The target is a bacterial DUF971 domain-containing protein: MVTLPTGFELAPQARELILTWTDGEVTRHDYTELRRLCPCANCEIERDKVRQSMGLRIISGTRPHPAAPLLLKVEPVGRYALRFEWEDGHSAGIYPFAFLREHRLE

The starting nanobody, numbered sequentially rather than by an antibody scheme: QVKLQESGGGLVQPGGSLRLSCASSVPIYTHFYNGWYRQAPGKQRELVAGIYMDGFTVYADSVKGRFTISRDDAKNTVFLQMNSLTTEDTAVYYCNAGIDRGGRVENYWGQGTQVTVSS

The two are predicted to dock like this:
């Protein structure tokens, strides 16, 4: 059975995206994790830079991580992914459905 | 307030046909997704057929080739044509819709209509 989204609701107070699927499952997704794991090219490049610097300690002057931006809009892309528009203006991420089902809150 | 109302259920002999209707209180073009689900006593609710706003359809393997989902925008109604029915198709059938509400899609359910396939 093909598993596709049938709904997407935003819970900004909890900072969660709630997806419903054709198989009846309901999945919850934390805005912070979704934004951190954005699969667009620019975000992947930034994650690679961080990984390459993991052998160096970050000492004094590191700012606390700010709260994730709000998720403003969810848009289906073909039959395979969702695109998110974020409060920080970022909208380039295309999140495959399989990725979303794997990266869910329990 | 969104309301979905199923109709067209009933008693039918094996091999027979039924056509279920799901009337929507809002224009069908606001529906991102429409689905028919069924639940037999003691079993989990399962997908029967779904249709997206672009016309893409999905079917459960058990009904493929026998059931057809369609929508009629002018009537604000989604249909499920059920042919070659068997006793295994006996269940309460529920209409589901994912409706676009300004950048999000919220799910709504009807109250269900009984389909009974019996000799």
């Amino acid at each position: 059975m093909v598993t596709l989204p049938t709904g997407f609701e935003l819970a900004p107070q909890a900072r969660e995206l709630i997806l419903t699927w054709t198989d009846g499952e309901v999945t919850r997704h934390d805005y912070t994790e979704l934004r951190r794991l954005c699969p667009c090219a620019n975000c992947e490049i930034e994650r690679d830079k961080v990984r390459q610097s993991m052998g160096l300690r970050i000492i004094s002057g590191t700012r606390p991580h700010p709260a994730a931006p709000l998720l403003l809009k969810v848009e289906p892309v073909g039959r395979y992914a969702l695109r998110f528009e974020w409060e920080d203006g970022h909208s380039a991420g295309i999140y495959p459905f399989a990725f979303l089902r794997e990266h869910r809150l329990e | 307030q969104v309301k979905l109302q199923e109709s067209g259920g009933g008693l039918v002999q094996p091999g027979g046909s039924l056509r279920l209707s799901c009337a929507s209180s809002v224009p069908i073009y606001t529906h991102f997704y429409n689905g028919w689900y069924r639940q037999a006593p003691g079993k989990q609710r399962e997908l029967v057929a779904g249709i997206y706003m672009d016309g893409f359809t999905v079917y459960a393997d058990s009904v493929k080739g026998r059931f057809t989902i369609s929508r009629d925008d002018a009537k604000n109604t989604v249909f499920l044509q059920m042919n070659s029915l068997t006793t295994e198709d006996t269940a309460v059938y529920y209409c589901n819709a994912g409706i676009d509400r300004g950048g999000r899609v919220e799910n709504y359910w009807g109250q269900g209509t009984q389909v009974t396939v019996s000799s």

All structures and outcomes here are computational predictions, untested by experiment.

## Trial 1: Y52W+F56D

Both swaps fell in the binder's CDR2. Y52 lay against target L4 and hydrogen-bonded to the backbone of P5, while F56 rested on target L4 and R79. The pair was predicted to diminish binding severely, and no reliable complex emerged. Tryptophan lacks tyrosine's hydroxyl and aspartate offers leucine little nonpolar surface, so either could have been responsible.

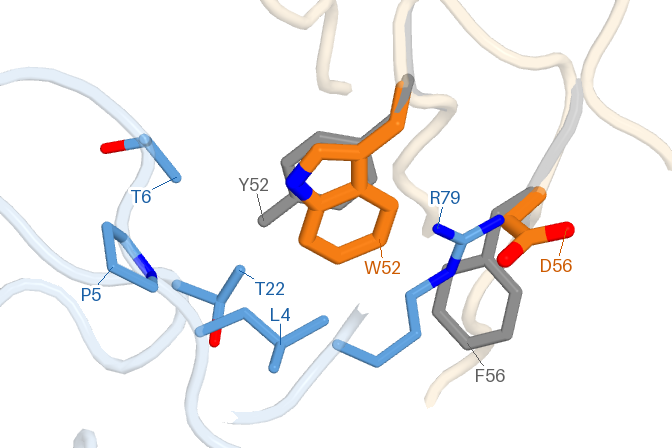
Y52W+F56D overlaid on the earlier pose, with old side chains gray, new ones orange and target L4, P5, T6, T22 and R79 blue. Throughout, dashed lines are the polar contacts of just the one model drawn; the text follows the consensus of the predictions, so the two can differ.

## Trial 2: Y52R+G98Q

Binder Y52, the partner of target L4 and P5, was changed along with CDR3's G98, which grazed target T6. The variant scored far below the starting design and could not be placed with confidence. Arginine may have been a poor substitute for a ring beside L4, or glutamine may have crowded a spot that suited glycine.

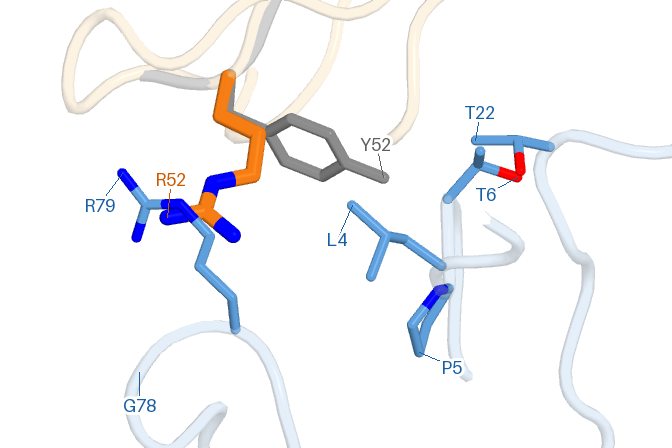
Y52R overlaid on the earlier pose, near target L4, P5, T6, T22, G78 and R79.

## Trial 3: F32W+N107Q

In CDR1, F32 sat against target T6, F8 and P76. In CDR3, N107 hydrogen-bonded to target T20 and the backbone of T6. This was a better predicted binder and became the best design so far. W32 lay against target P5, T6 and P76, while Q107 kept the hydrogen bonds and added close contact with both threonines. Each swap enlarged a side chain while preserving its character, which probably filled the interface better, though their contributions could not be separated.

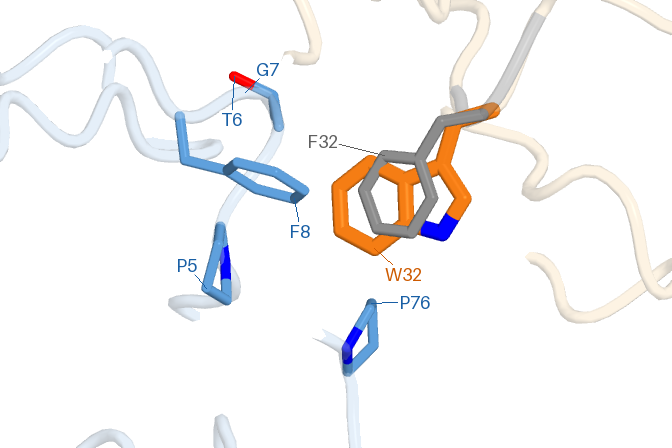
F32W beside target P5, T6, G7, F8 and P76.

## Trial 4: Y33R+R104L

CDR1's Y33 leaned on target T6 and T22, and CDR3's R104 only brushed target F8. Swapping both gave a poorer predicted binder than the best design so far. R33 touched T6 and hydrogen-bonded to its backbone but missed T22, while L104 hardly reached target V74. The binder shifted, gaining contacts around target P76, G78 and R79 but losing others, including the hydrogen bond from framework Y37 to the T22 backbone. The new contacts apparently did not compensate.

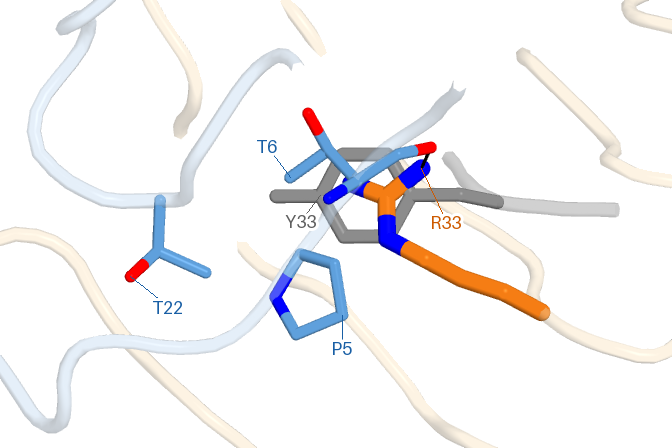
Y33R with target P5, T6 and T22.

## Trial 5: Y33K+R104L

Here lysine replaced binder Y33 against target T6 and T22, with leucine again replacing R104 at the edge of target F8. The combination was predicted to be highly damaging, and it yielded no dependable pose. A flexible, charged chain may be a poor stand-in for a flat ring against the threonines, although the shared R104L could have contributed.

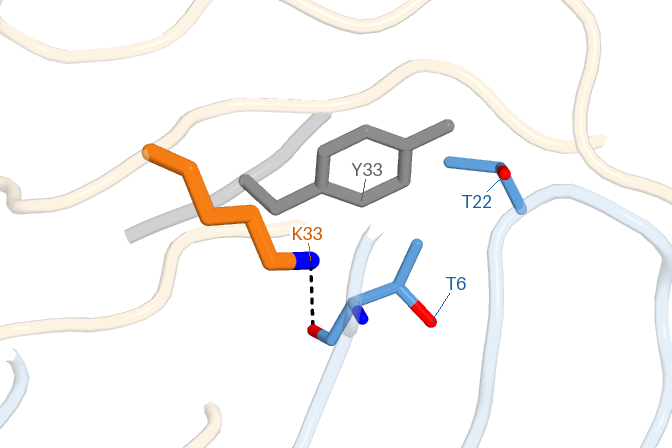
Y33K near target T6 and T22.

## Trial 6: Y52T+E106S

Binder Y52 contacted target L4 and the P5 backbone, while CDR3's E106 lay against target E9. The variant scored below the best design so far. T52 touched target P76 instead, and S106 had no lasting partner. Binder W32 gained contacts, but Y37 lost its hydrogen bond and D54 its salt bridge to target R79. Removing an acid beside E9 might have been expected to help, but any benefit was seemingly outweighed by the contacts lost with the shorter side chains.

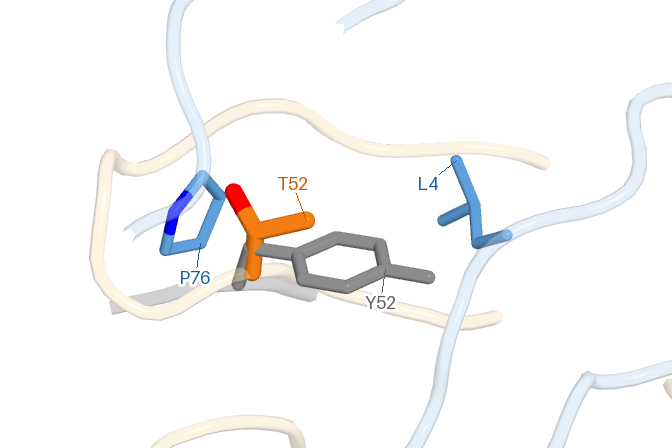
Y52T with target L4 and P76, the old binder overlaid on the new pose.

## Trial 7: R104Q

Binder R104, in only glancing contact with target F8, was swapped on its own. Glutamine was predicted to boost binding, and this became the best design so far. Q104 settled against target E9 and L10 and hydrogen-bonded to the L10 backbone. Binder V105 already paired backbone to backbone with target F8, so the gain probably came from extending CDR3's hold along that strand.

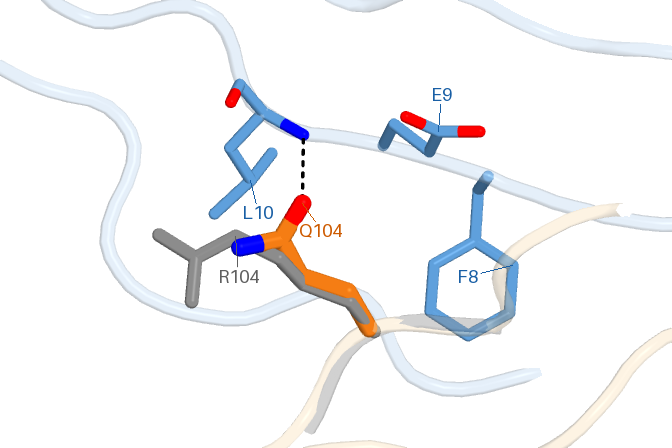
R104Q alongside target F8, E9 and L10.

## Trial 8: Y33L

Leucine replaced the binder tyrosine that spanned target T6 and T22. The result was a much poorer predicted binder. L33 reached only T6, binder Y37 lost its hydrogen bond to T22, and Q104 let go of target L10. New contacts from binder D54 to target R79 and from D61 to target M1 did not make up for this. Hydrophobicity alone was evidently insufficient, and the ring's shape may have helped seat the neighboring parts of the binder.

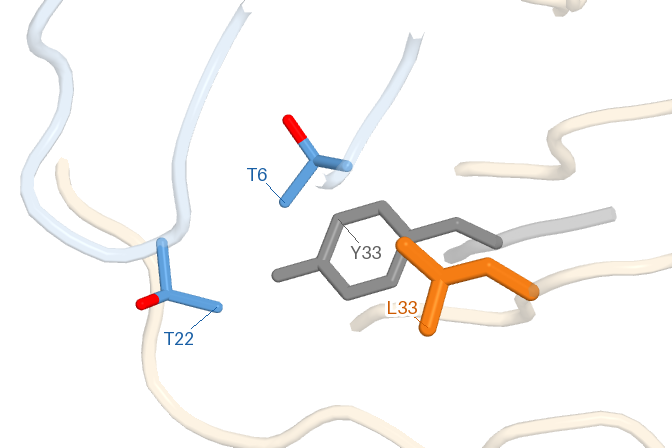
Y33L with target T6 and T22.

## Trial 9: G103K

CDR3's G103 made only marginal contact with target F8. Lysine was predicted to be tolerated, with essentially no change, and was not carried forward. K103 formed a backbone-to-backbone hydrogen bond with target L10, and the pose shifted. Binder W32 gained target G7, F8 and the V74 backbone, while binder Y33 and Y37 lost their interactions with T22 and L47 left target M1. Gains and losses appeared to cancel.

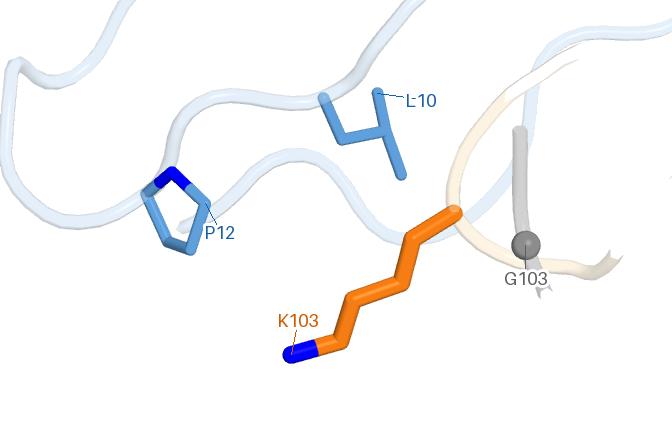
G103K near target L10 and P12, the old binder overlaid on the new pose.

## Trial 10: Y33R

Arginine was now tried alone in place of binder Y33, which still touched target T6 and T22. It scored far below the best design so far. As with leucine, only T6 stayed in contact, binder Y37 lost its hydrogen bond, and Q104 came away from target L10. Such similar results from a charged and a nonpolar replacement suggested that the trouble lay in losing tyrosine.

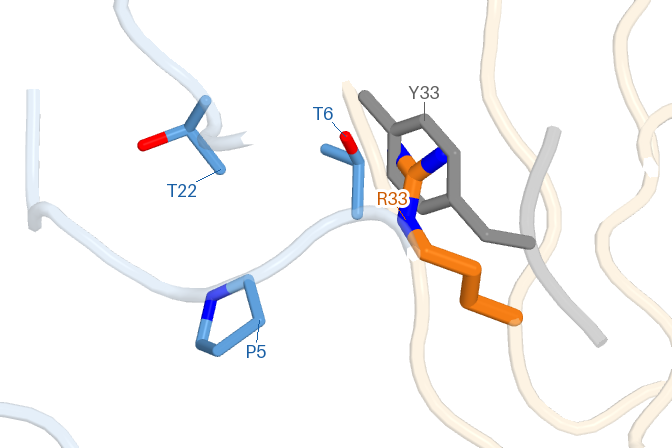
Y33R beside target P5, T6 and T22.

## Trial 11: Q107Y

Binder Q107 nestled against target T6 and T20, hydrogen-bonding to both side chains and to the T6 backbone. Tyrosine was predicted to diminish binding sharply. Y107 still touched T6 but made none of those hydrogen bonds, and the binder moved, with gains and losses elsewhere much like those of G103K. Since that movement had been harmless there, the likelier cause was the missing amide, which can both donate and accept hydrogen bonds among the threonines.

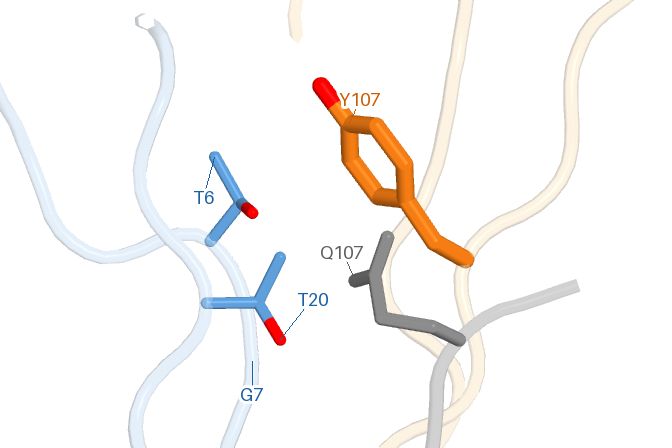
Q107Y with target T6, G7 and T20.

## Trial 12: W32L+V105S

Binder W32 covered target P5, T6 and P76, while V105 lay against target G7 and F8 and paired with the F8 backbone. Together the swaps were predicted to be very damaging, leaving no credible pose. Both reduced nonpolar surface at the heart of the interface, and serine also favors strand geometry less than valine does. Either could have undermined the complex.

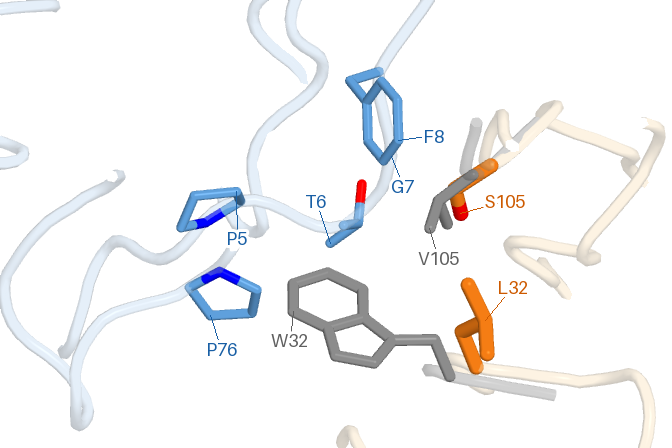
W32L+V105S near target P5, T6, G7, F8 and P76.

## Trial 13: Y59F+Q104I

CDR2's Y59 skimmed target M1, and binder Q104 contacted target E9 and L10, hydrogen-bonding to the latter's backbone. This pair made a poorer predicted binder. F59 had no steady contact, and I104 touched L10 without the hydrogen bond or the E9 contact, although binder W32 picked up target F8. Isoleucine's lack of a polar group is a plausible explanation, but an effect of Y59F could not be excluded.

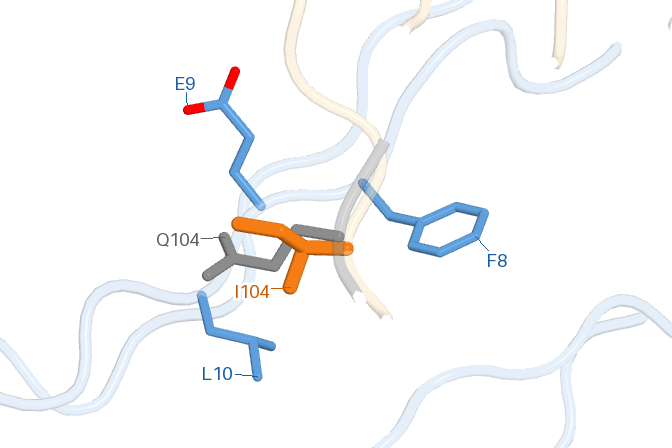
Q104I alongside target F8, E9 and L10.

## Trial 14: W32G

This swap removed the binder side chain that lay over target P5, T6 and P76. The variant scored far below the best design so far, with no trustworthy placement on the target. Made alone, it supported W32 as an anchor: glycine presumably left that surface uncovered and may also have loosened CDR1.

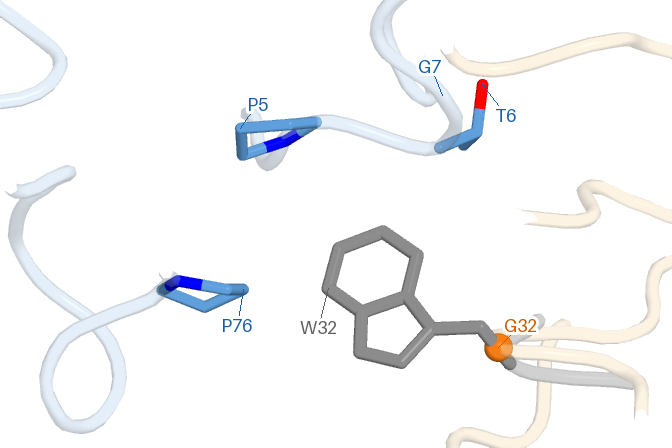
W32G overlaid on the earlier pose, by target P5, T6, G7 and P76.

## Trial 15: Y33G+Q104G

Glycine replaced both binder Y33, against target T6 and T22, and Q104, against target E9 and L10. Predicted binding was greatly diminished, and no convincing complex formed. The swaps stripped side chains from CDR1 and CDR3 at once, and the earlier single swaps at 33 suggested that losing tyrosine might have been enough.

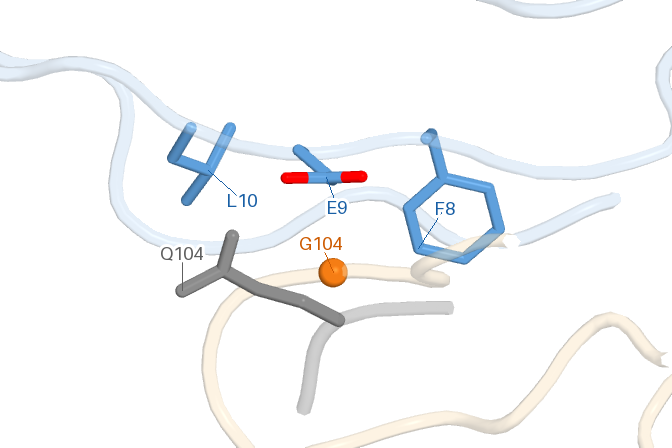
Q104G overlaid on the earlier pose, by target F8, E9 and L10.

## Trial 16: D54N+V58P

In CDR2, D54 formed a salt bridge with target R79, and V58 scarcely touched target L4. The pair was predicted to be advantageous and was kept. N54 rested on target P76 and hydrogen-bonded to the G78 backbone, while P58 fitted against target L4 and Y80. Binder W32 gained target G7, F8 and the V74 backbone, whereas Y33 left T22, Y37 lost its hydrogen bond and Y52 left L4.

Similar W32 gains had also appeared in poorer variants, so a closer fit of CDR2 to the target's P76–Y80 stretch was the likelier benefit, with neither swap separately credited. The salt bridge proved dispensable here, and the lost T22 interactions suggested that they were not the whole reason Y33 mattered.

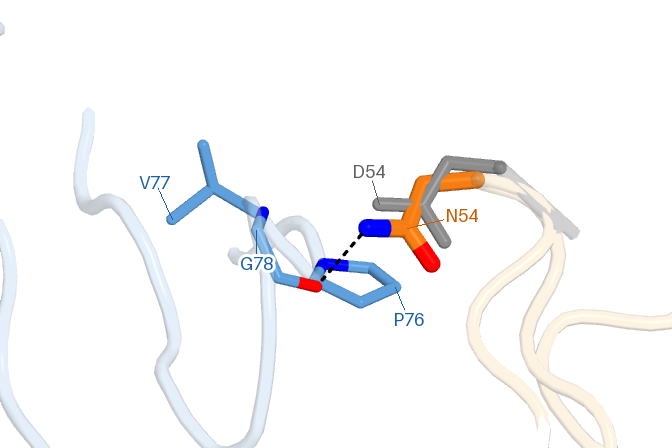
D54N with target P76, V77 and G78, the old binder overlaid on the new pose.

## The resulting design

The best design overall carried F32W+D54N+V58P+R104Q+N107Q. It was a far better predicted binder than the start, with a confidently modelled interface.

Its sequence: QVKLQESGGGLVQPGGSLRLSCASSVPIYTHWYNGWYRQAPGKQRELVAGIYMNGFTPYADSVKGRFTISRDDAKNTVFLQMNSLTTEDTAVYYCNAGIDRGGQVEQYWGQGTQVTVSS

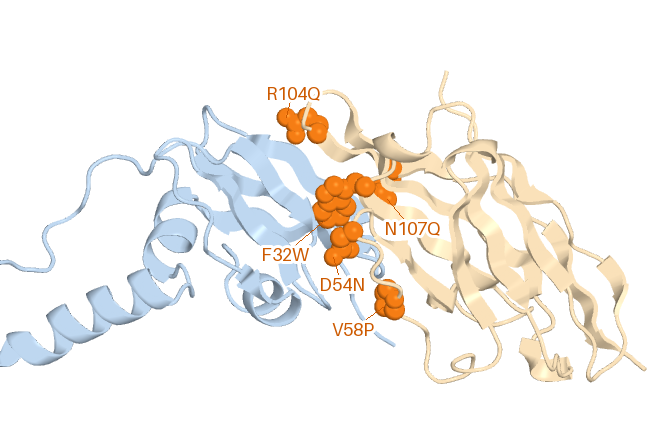
The final complex, with the target pale blue, the binder pale orange and side chains differing from the start as orange spheres.

## What the predictions favor

The predictions favor a large aromatic at binder 32, where tryptophan covered target P5 through F8, P76 and L82, and tyrosine at 33 against target T6. Along the target's strands, they favor valine at binder 105 pairing with F8, flanked by neutral amides: Q104 for the L10 backbone and Q107 for T6 and T20.

In CDR2, the favored arrangement had Y52 hydrogen-bonded to the target's P5 backbone and against P76 and F97, N54 at the G78 backbone, F56 over R79 and Y80, and P58 against L4 and Y80. The evidence at 52, 54, 56, 58 and 105 came only from paired swaps and is less certain.

The predictions argue against shrinking binder 32, replacing Y33 with aliphatic or charged residues, or trading the amide at 107 for a ring, and more tentatively against losing Y52 or the amide at 104. Overall, they favor close-fitting rings and neutral hydrogen-bonding groups, often directed at the target's backbone, over added charge.